# Substitutions in a minibinder against a Hypocreales DUF4440 domain-containing protein

Target sequence: MGEPKKGTILARNKEGTLEASALLWRALTSDKPETFRKYVTKDAVLAEPDRRVYSPKTEPTLDEYIEDDYEPWTAYKIHGEPEFVEIDMMASALTYRVTAWKLKGGEMVATEGWCSSVFRQGPGGDWRCCCHHMAKI

Starting binder: DENFTPEEIERLARESAKTLSKHAFETYSPGNPAIIHLSPRLARRLRPFEEEFGHEIDDDAVARFFRPIQ

Structure prediction before any mutation:
């Protein structure tokens, strides 16, 4: 699939989606739960590399997990340009390979994975993540 | 951080920078920049060493691979 033509609605939505992905990763690298709530929808689903899933329906809930147990990534790298998928005019997805690090016991420990991130456009035109899956390679 | 000496903090920062720089070098290819995004906490830790690490792969150039997250 080629790059959307500049100035089109598709190109604008891709730009908004890419911005929302950067903001998602700001949340994933933050030690402040309010950053997560700003860039991720309340009904979101988060699937972690350890195969645990968090949502409003899980135990713990996603909110509880982010508040009480979440350990942020300390660094990350996205390999190449994410693959963009237009689901509809107000929904999109990105698929991309990532390397992400956590500092554990004074050592930077890498996790290699494939991410799929899904976004919804809000009434104000901004995009927010509603599903994020990082599958460990 | 709270119980580490200044020397231990510096060592941990340098080891983190070495690990990330190695990855940047190993994953670089033409047209595919080796950009690593740093959490605000890590970026602050690496700031004194930023010019020393975060190289771009080039025979004659020194550049920064690291990007602080805002």
């Amino acid at each position: 699939m080629g790059e959307p033509k500049k100035g089109t609605i598709l190109a604008r939505n891709k730009e908004g989606t890419l911005e929302a992905s950067a903001l998602l990763w700001r949340a994933l690298t933050s030690d402040k739960p309010e950053t997560f709530r700003k860039y991720v929808t309340k009904d979101a689903v988060l699937a972690e590399p350890d195969r645990r899933v968090y949502s409003p329906k899980t135990e713990p809930t996603l909110d509880e997990y982010i508040e009480d147990d979440y350990e942020p990534w300390t660094a990350y790298k996205i390999h190449g340009e994410p693959e963009f998928v237009e689901i509809d005019m107000m929904a999109s997805a990105l698929t991309y390979r990532v390397t992400a690090w956590k500092l554990k016991g004074g050592e930077m420990v890498a996790t290699e994975g494939w991410c799929s991130s899904v976004f919804r456009q809000g009434p104000g035109g901004d995009w927010r993540c509603c599903c994020h899956h990082m599958a460990k390679i | 951080d709270e119980n580490f000496t200044p020397e231990e903090i510096e060592r941990l920062a340098r080891e983190s920078a070495k690990t990330l720089s190695k990855h940047a070098f190993e994953t670089y290819s033409p047209g595919n920049p080796a950009i690593i995004h740093l959490s605000p906490r890590l970026a602050r830790r690496l700031r004194p060493f930023e010019e020393e690490f975060g190289h771009e792969i080039d025979d004659d150039a020194v550049a920064r691979f690291f990007r602080p997250i805002q």

All structures and binding outcomes here were computed, and none was measured.

## I to V at position 69

Changing binder I69 to V left predicted binding about the same. Neither side chain made steady contact with the target from this loop, so losing a methyl group probably mattered little. The starting design remained the parent.

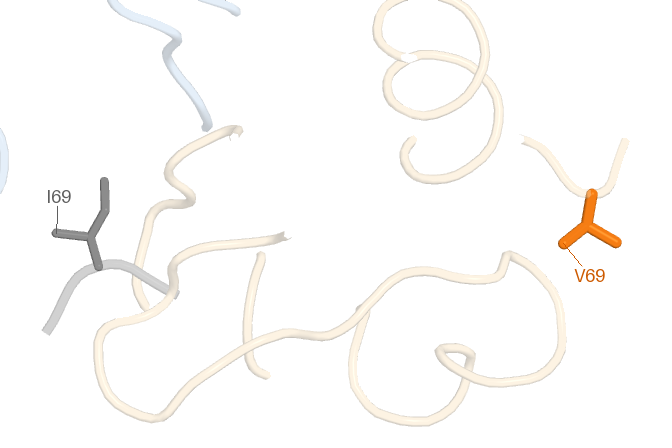
I to V at 69, with the old binder laid onto the new pose and no target residue close enough to draw (close-ups show old side chains gray, new ones orange and target residues blue). In every panel, a dashed line is a polar contact in that particular model; a bond that most other predictions lack is treated as absent in the text.

## N to L at position 32, I to Y at position 36

Bearing both substitutions, the binder was predicted to bind far less strongly, with no reliable pose. Its loop residue N32 had only grazed target G80, while I36, on the first strand, had packed against target K77 and W101. Tyrosine may have been too bulky there, but neither change was tried alone.

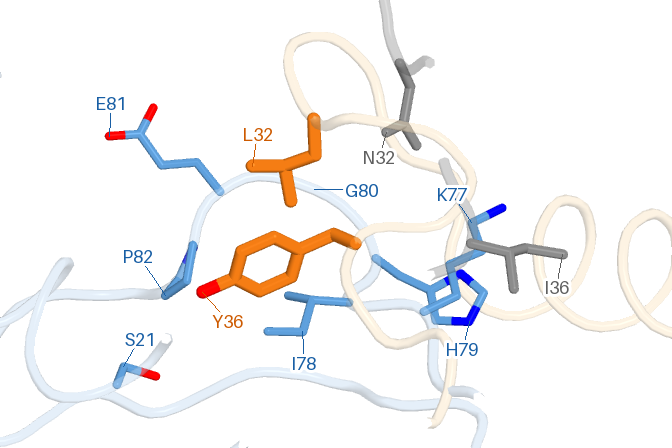
N to L at 32 and I to Y at 36, laid onto the parent's pose near target K77, H79 and G80.

## S to D at position 16

The computed verdict on D at 16 was strongly detrimental, and the binder could not be placed with confidence. Its S16, in the first helix, had rested against target M108. A charged carboxylate was probably costly to bury beside that nonpolar side chain.

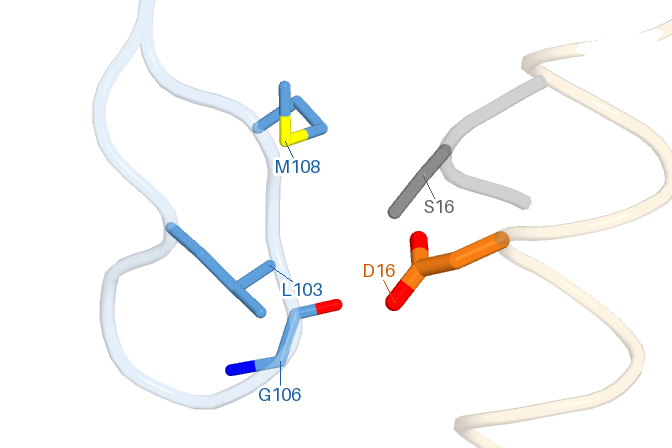
S to D at 16, laid onto the parent's pose near target L103, G106 and M108.

## H to E at position 23, S to D at position 39

With these two acids, the modelled complex formed far less readily and had no dependable pose. Binder H23 had packed against target T99 and W101. The loop residue S39 had touched target T29 and T74 and hydrogen-bonded to the T74 backbone through both its backbone and its side chain. Either close fit could have been spoiled by a negative charge.

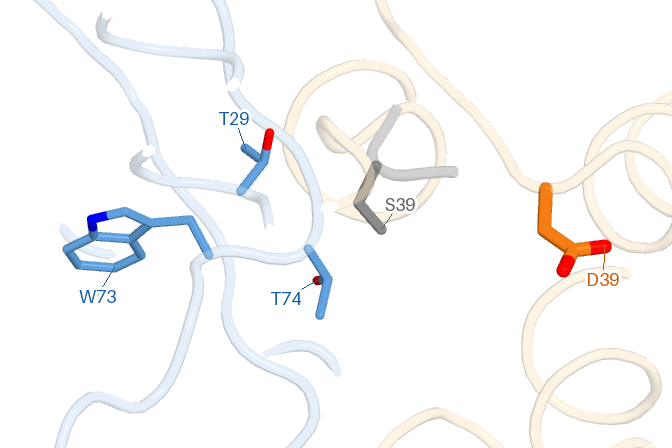
S to D at 39, laid onto the parent's pose near target T29, W73 and T74.

## L to E at position 38, I to L at position 69

This pair made predicted binding much worse and left the pose uncertain. Binder L38, on the first strand, had only brushed target T74 and A75, and I69 had no steady contact. A charge at 38 might have disturbed the strand, though the candidate did not separate the two changes.

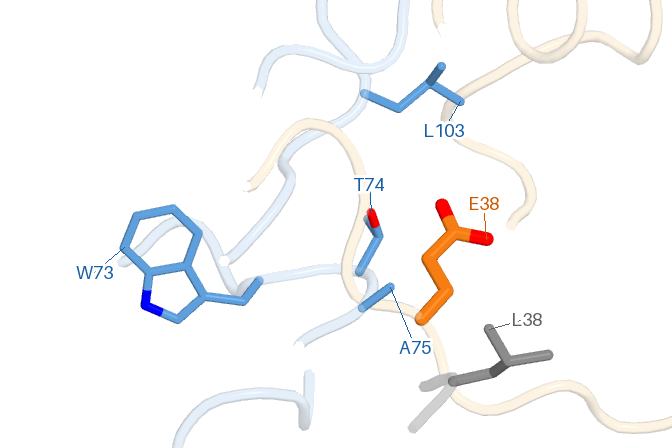
L to E at 38, laid onto the parent's pose near target T74, A75 and L103.

## T to Y at position 27

Carrying Y at 27, the binder was expected to bind far more weakly. Its T27, in the first helix, had hydrogen-bonded to target K77. The tyrosine found no steady partner and the pose shifted, suggesting that the ring did not fit the original arrangement.

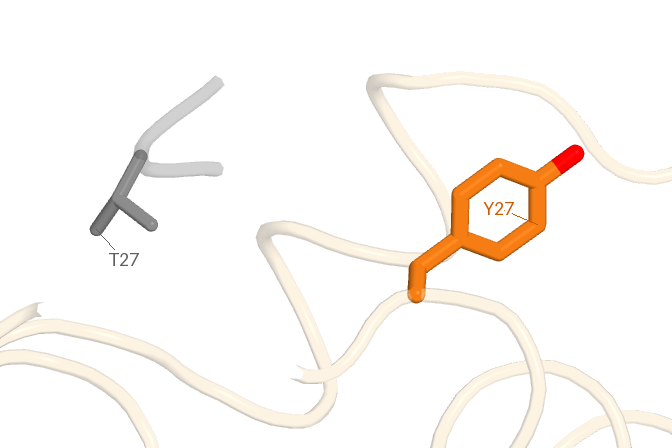
T to Y at 27, with the old binder laid onto the new pose and no target residue close enough to draw.

## P to L at position 40

Leucine at 40 was predicted to be very harmful, and no convincing pose emerged. Binder P40 had made only glancing contact with target T29, too little to explain the result. Proline may instead have shaped the start of the second helix, right beside S39.

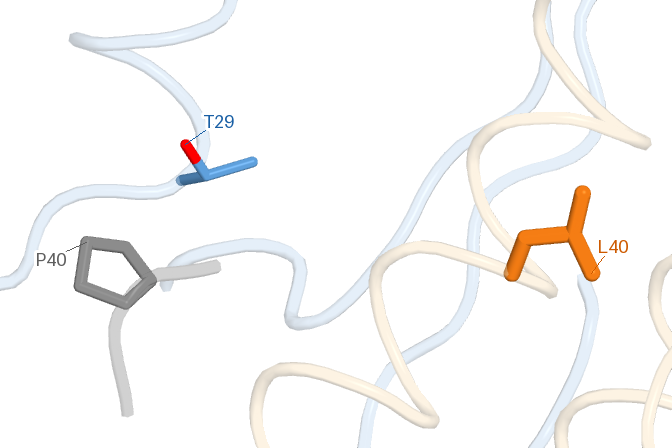
P to L at 40, laid onto the parent's pose near target T29.

## H to E at position 37, L to F at position 42

After these substitutions, the computed complex formed much less readily and lacked a trustworthy pose. Binder H37 had packed against target Y76 and paired with it backbone to backbone, while L42, in the second helix, had leaned on target T74. Losing the ring at 37 or adding bulk at 42 could each have been responsible.

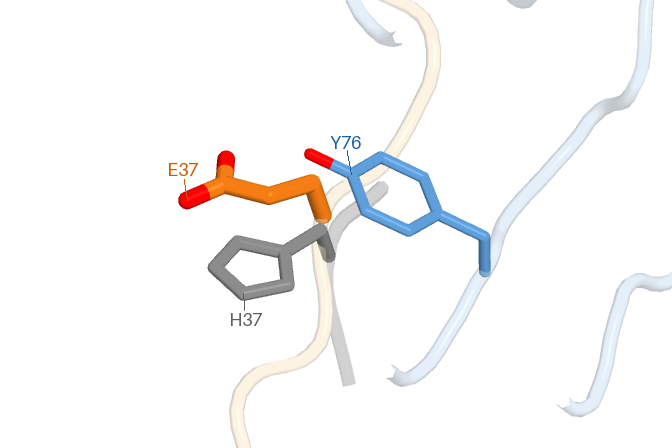
H to E at 37, with target Y76.

## S to V at position 39, L to I at position 42

Together these made modelled binding far worse, with no settled pose. Both binder residues had packed against target T74. Valine lacked the hydroxyl that S39 had offered to the T74 backbone, and both new side chains branched close to the main chain, which may have crowded the site. Their separate effects were unknown.

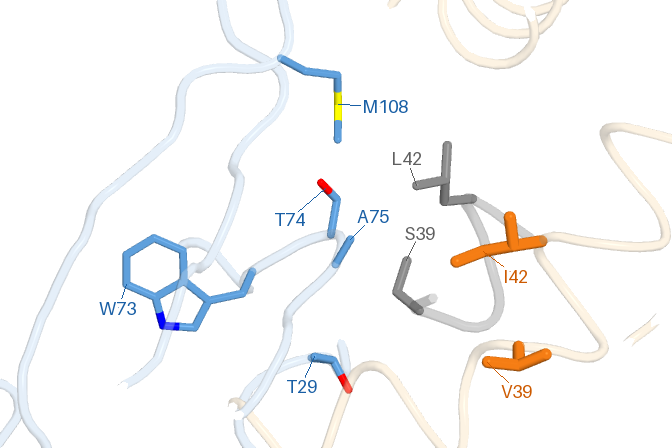
S to V at 39 and L to I at 42, laid onto the parent's pose near target T29, T74 and M108.

## L to Q at position 20

With Q at 20, predicted binding fell steeply and the pose became unreliable. Binder L20 had reached from the first helix into a hydrophobic patch of target A75, W101 and M108. A polar amide would probably have found few hydrogen-bond partners there.

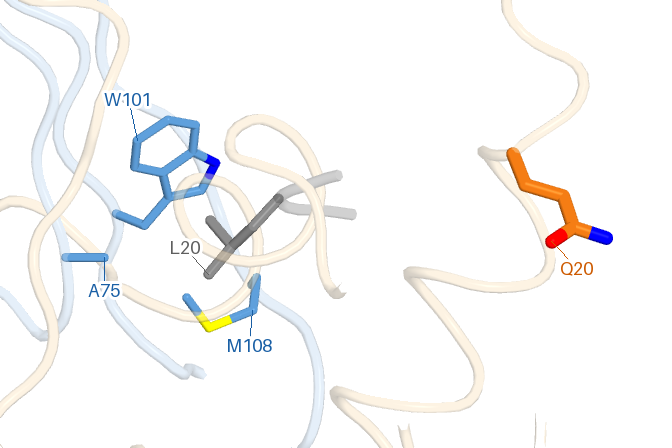
L to Q at 20, laid onto the parent's pose near target A75, W101 and M108.

## N to H at position 32

Histidine at 32 proved essentially inconsequential in the prediction. Binder N32 had only skimmed target G80, and H32 made no steady contact, so little was lost. The starting design was still the parent.

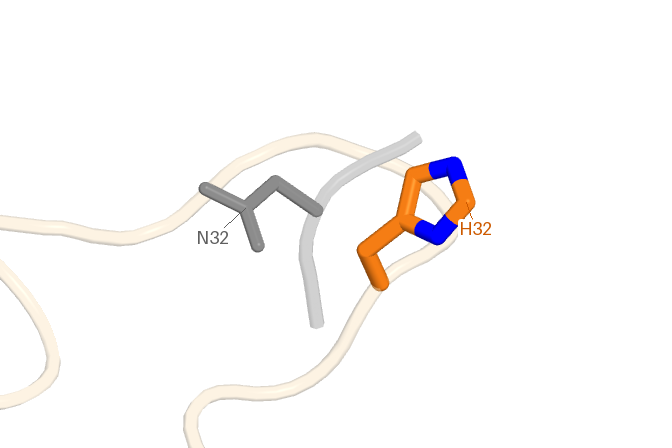
N to H at 32, with the old binder laid onto the new pose and no target residue close enough to draw.

## E to R at position 15

Upon this charge reversal, the modelled complex formed more readily. Binder E15, in the first helix, had no steady target contact. R15 packed against target E107, formed a salt bridge with it and hydrogen-bonded to the backbone of target G106, which plausibly explained the gain. This candidate became the parent.

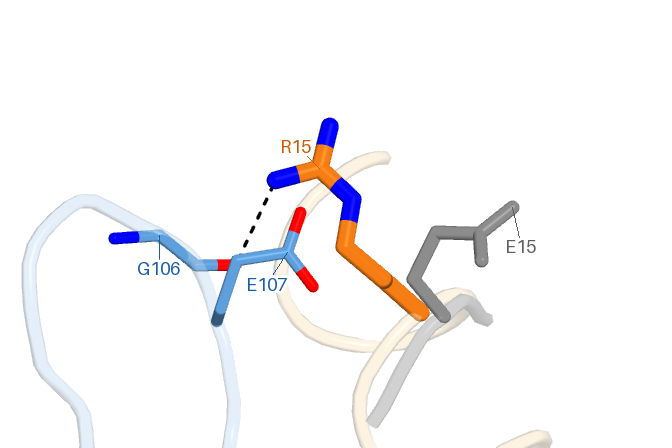
E to R at 15, with target G106 and E107.

## I to E at position 35

Glutamate at 35 made predicted binding far worse, leaving no credible pose. Binder I35 had only lightly touched target K77, so lost contacts explained little. Isoleucine favors strands, and replacing it may have unsettled the one that paired with the target.

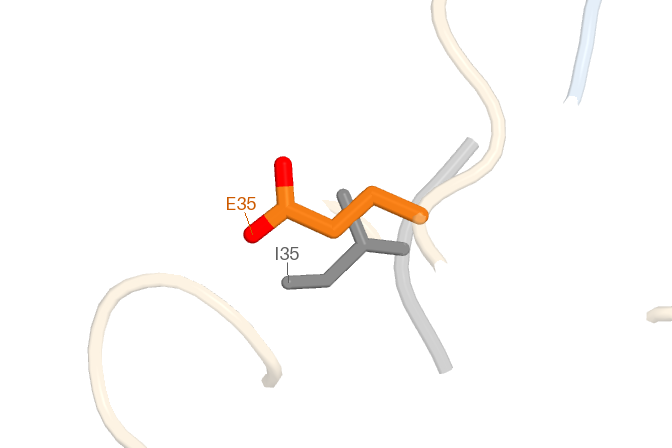
I to E at 35, with no target residue close enough to draw.

## H to Y at position 23, R to K at position 41

Bearing this pair, the binder was predicted to bind much less strongly. Its Y23 lost the packing that H23 had against target T99 and W101, and K41, in the second helix, only grazed target D31, where R41 had formed a salt bridge. The pose shifted, bringing binder A34 against target K77. A larger ring and a shorter basic side chain were both plausible causes.

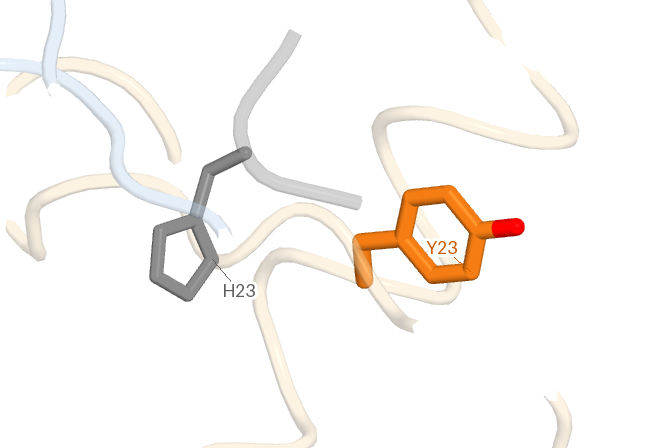
H to Y at 23, with the old binder laid onto the new pose and no target residue close enough to draw.

## R to E at position 15, H to F at position 55

The computed verdict on this pair was beneficial, and it became the parent. Restoring binder E15 gave up the contacts with target G106 and E107, and position 55, on the second strand, had no steady target contact as either H or F. Elsewhere, binder T27 traded its hydrogen bond to target K77 for packing against target H79, while binder N32 packed against H79 and hydrogen-bonded to it.

Only F55 now differed from the start, so the gain over that design belonged to it. It may have acted indirectly, by adjusting the binder's own packing. R15 and F55 were never tried together.

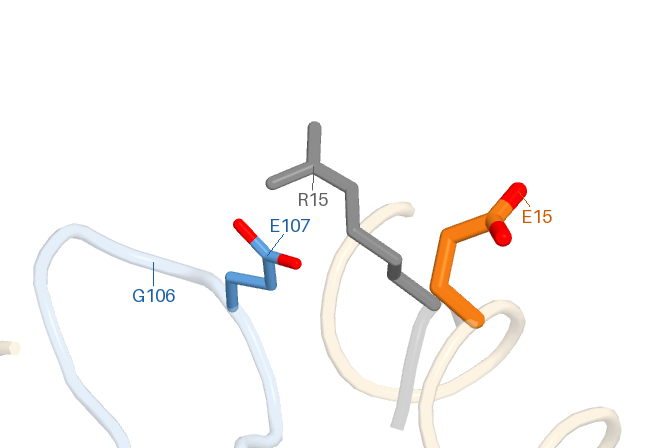
R to E at 15, with target G106 and E107.

## N to T at position 32, I to E at position 35

With these changes, the predicted complex formed far less readily. Binder T32 kept none of N32's contacts with target H79 and the G80 backbone, and E35, like I35, only brushed target K77. Binder T27 also came away from H79, and P33 lost its backbone hydrogen bond to K77. Since E35 alone had been very damaging in the previous parent, the loss could not be pinned on T32.

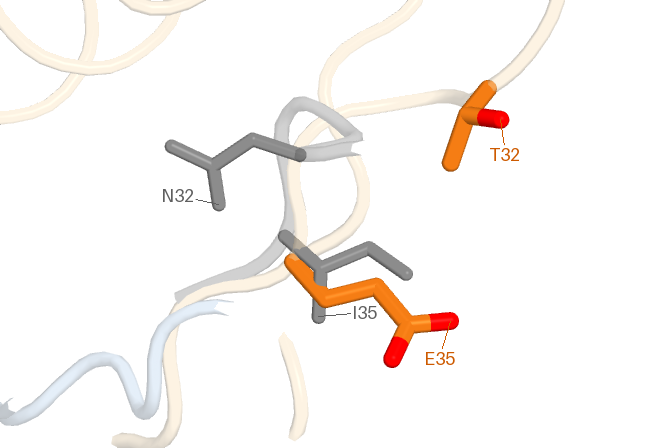
N to T at 32 and I to E at 35, with the old binder laid onto the new pose and no target residue close enough to draw.

## L to F at position 12, T to I at position 19

These two substitutions in the first helix made modelled binding much worse. Binder F12 packed against target G106 as L12 had. T19 had grazed target W101, whereas I19 packed against target M108, as binder L42 now did too. However, binder T27 and N32 both lost hold of target H79. Added bulk from either change may have tilted the binder away from that loop.

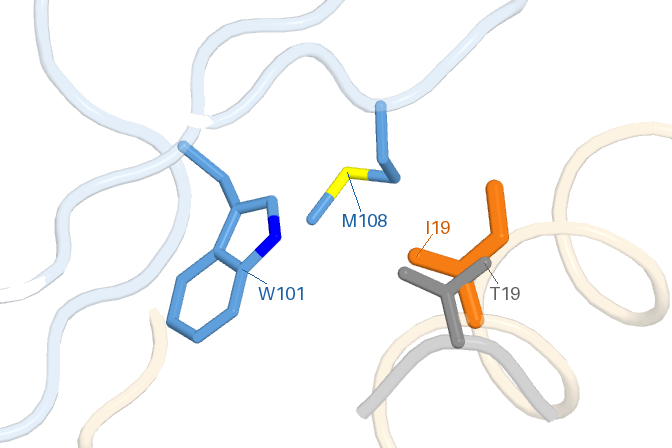
T to I at 19, with target W101 and M108.

## What the target wants from a binder

The best design was the starting binder with H to F at position 55. It was predicted to bind far better than the start, with a confidently modelled interface.

Final sequence: DENFTPEEIERLARESAKTLSKHAFETYSPGNPAIIHLSPRLARRLRPFEEEFGFEIDDDAVARFFRPIQ

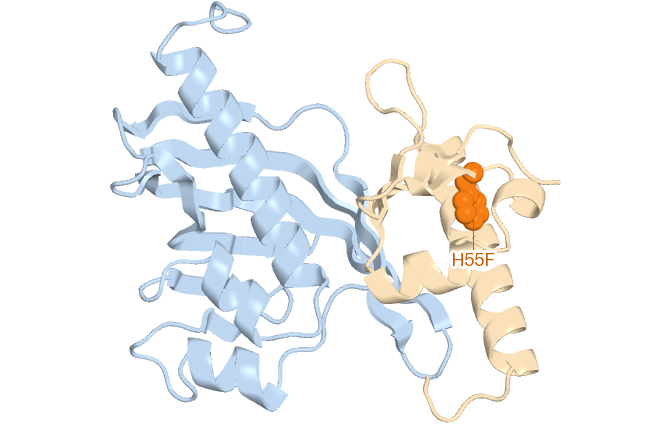
The final complex, with the target pale blue, the binder pale orange and the side chain that differs from the start as orange spheres.

In the binder's first helix, the predictions favored hydrophobic L20 against target A75, W101 and M108, small uncharged S16 beside M108, and compact T27 by H79. L12 covered target G106, and H23 lay against H79, T99 and W101.

Along the binder's loop and strand, the favored arrangement had N32's amide at target H79 and G80, nonpolar I36 on K77 and W101, and backbone hydrogen bonds from P33, H37 and S39 to K77, Y76 and T74. Small, polar S39 also offered its hydroxyl to T74, L42 packed beside it, and basic R41 paired with target D31. Several of these were changed only in pairs, so their individual requirements remained uncertain.

Away from this core, the predictions favored F55, and R15 had helped in the starting design. They argued against acids at 16 or 35, a polar amide at 20, a large ring at 27, leucine in place of P40, and extra packing gained at the cost of contact with target H79.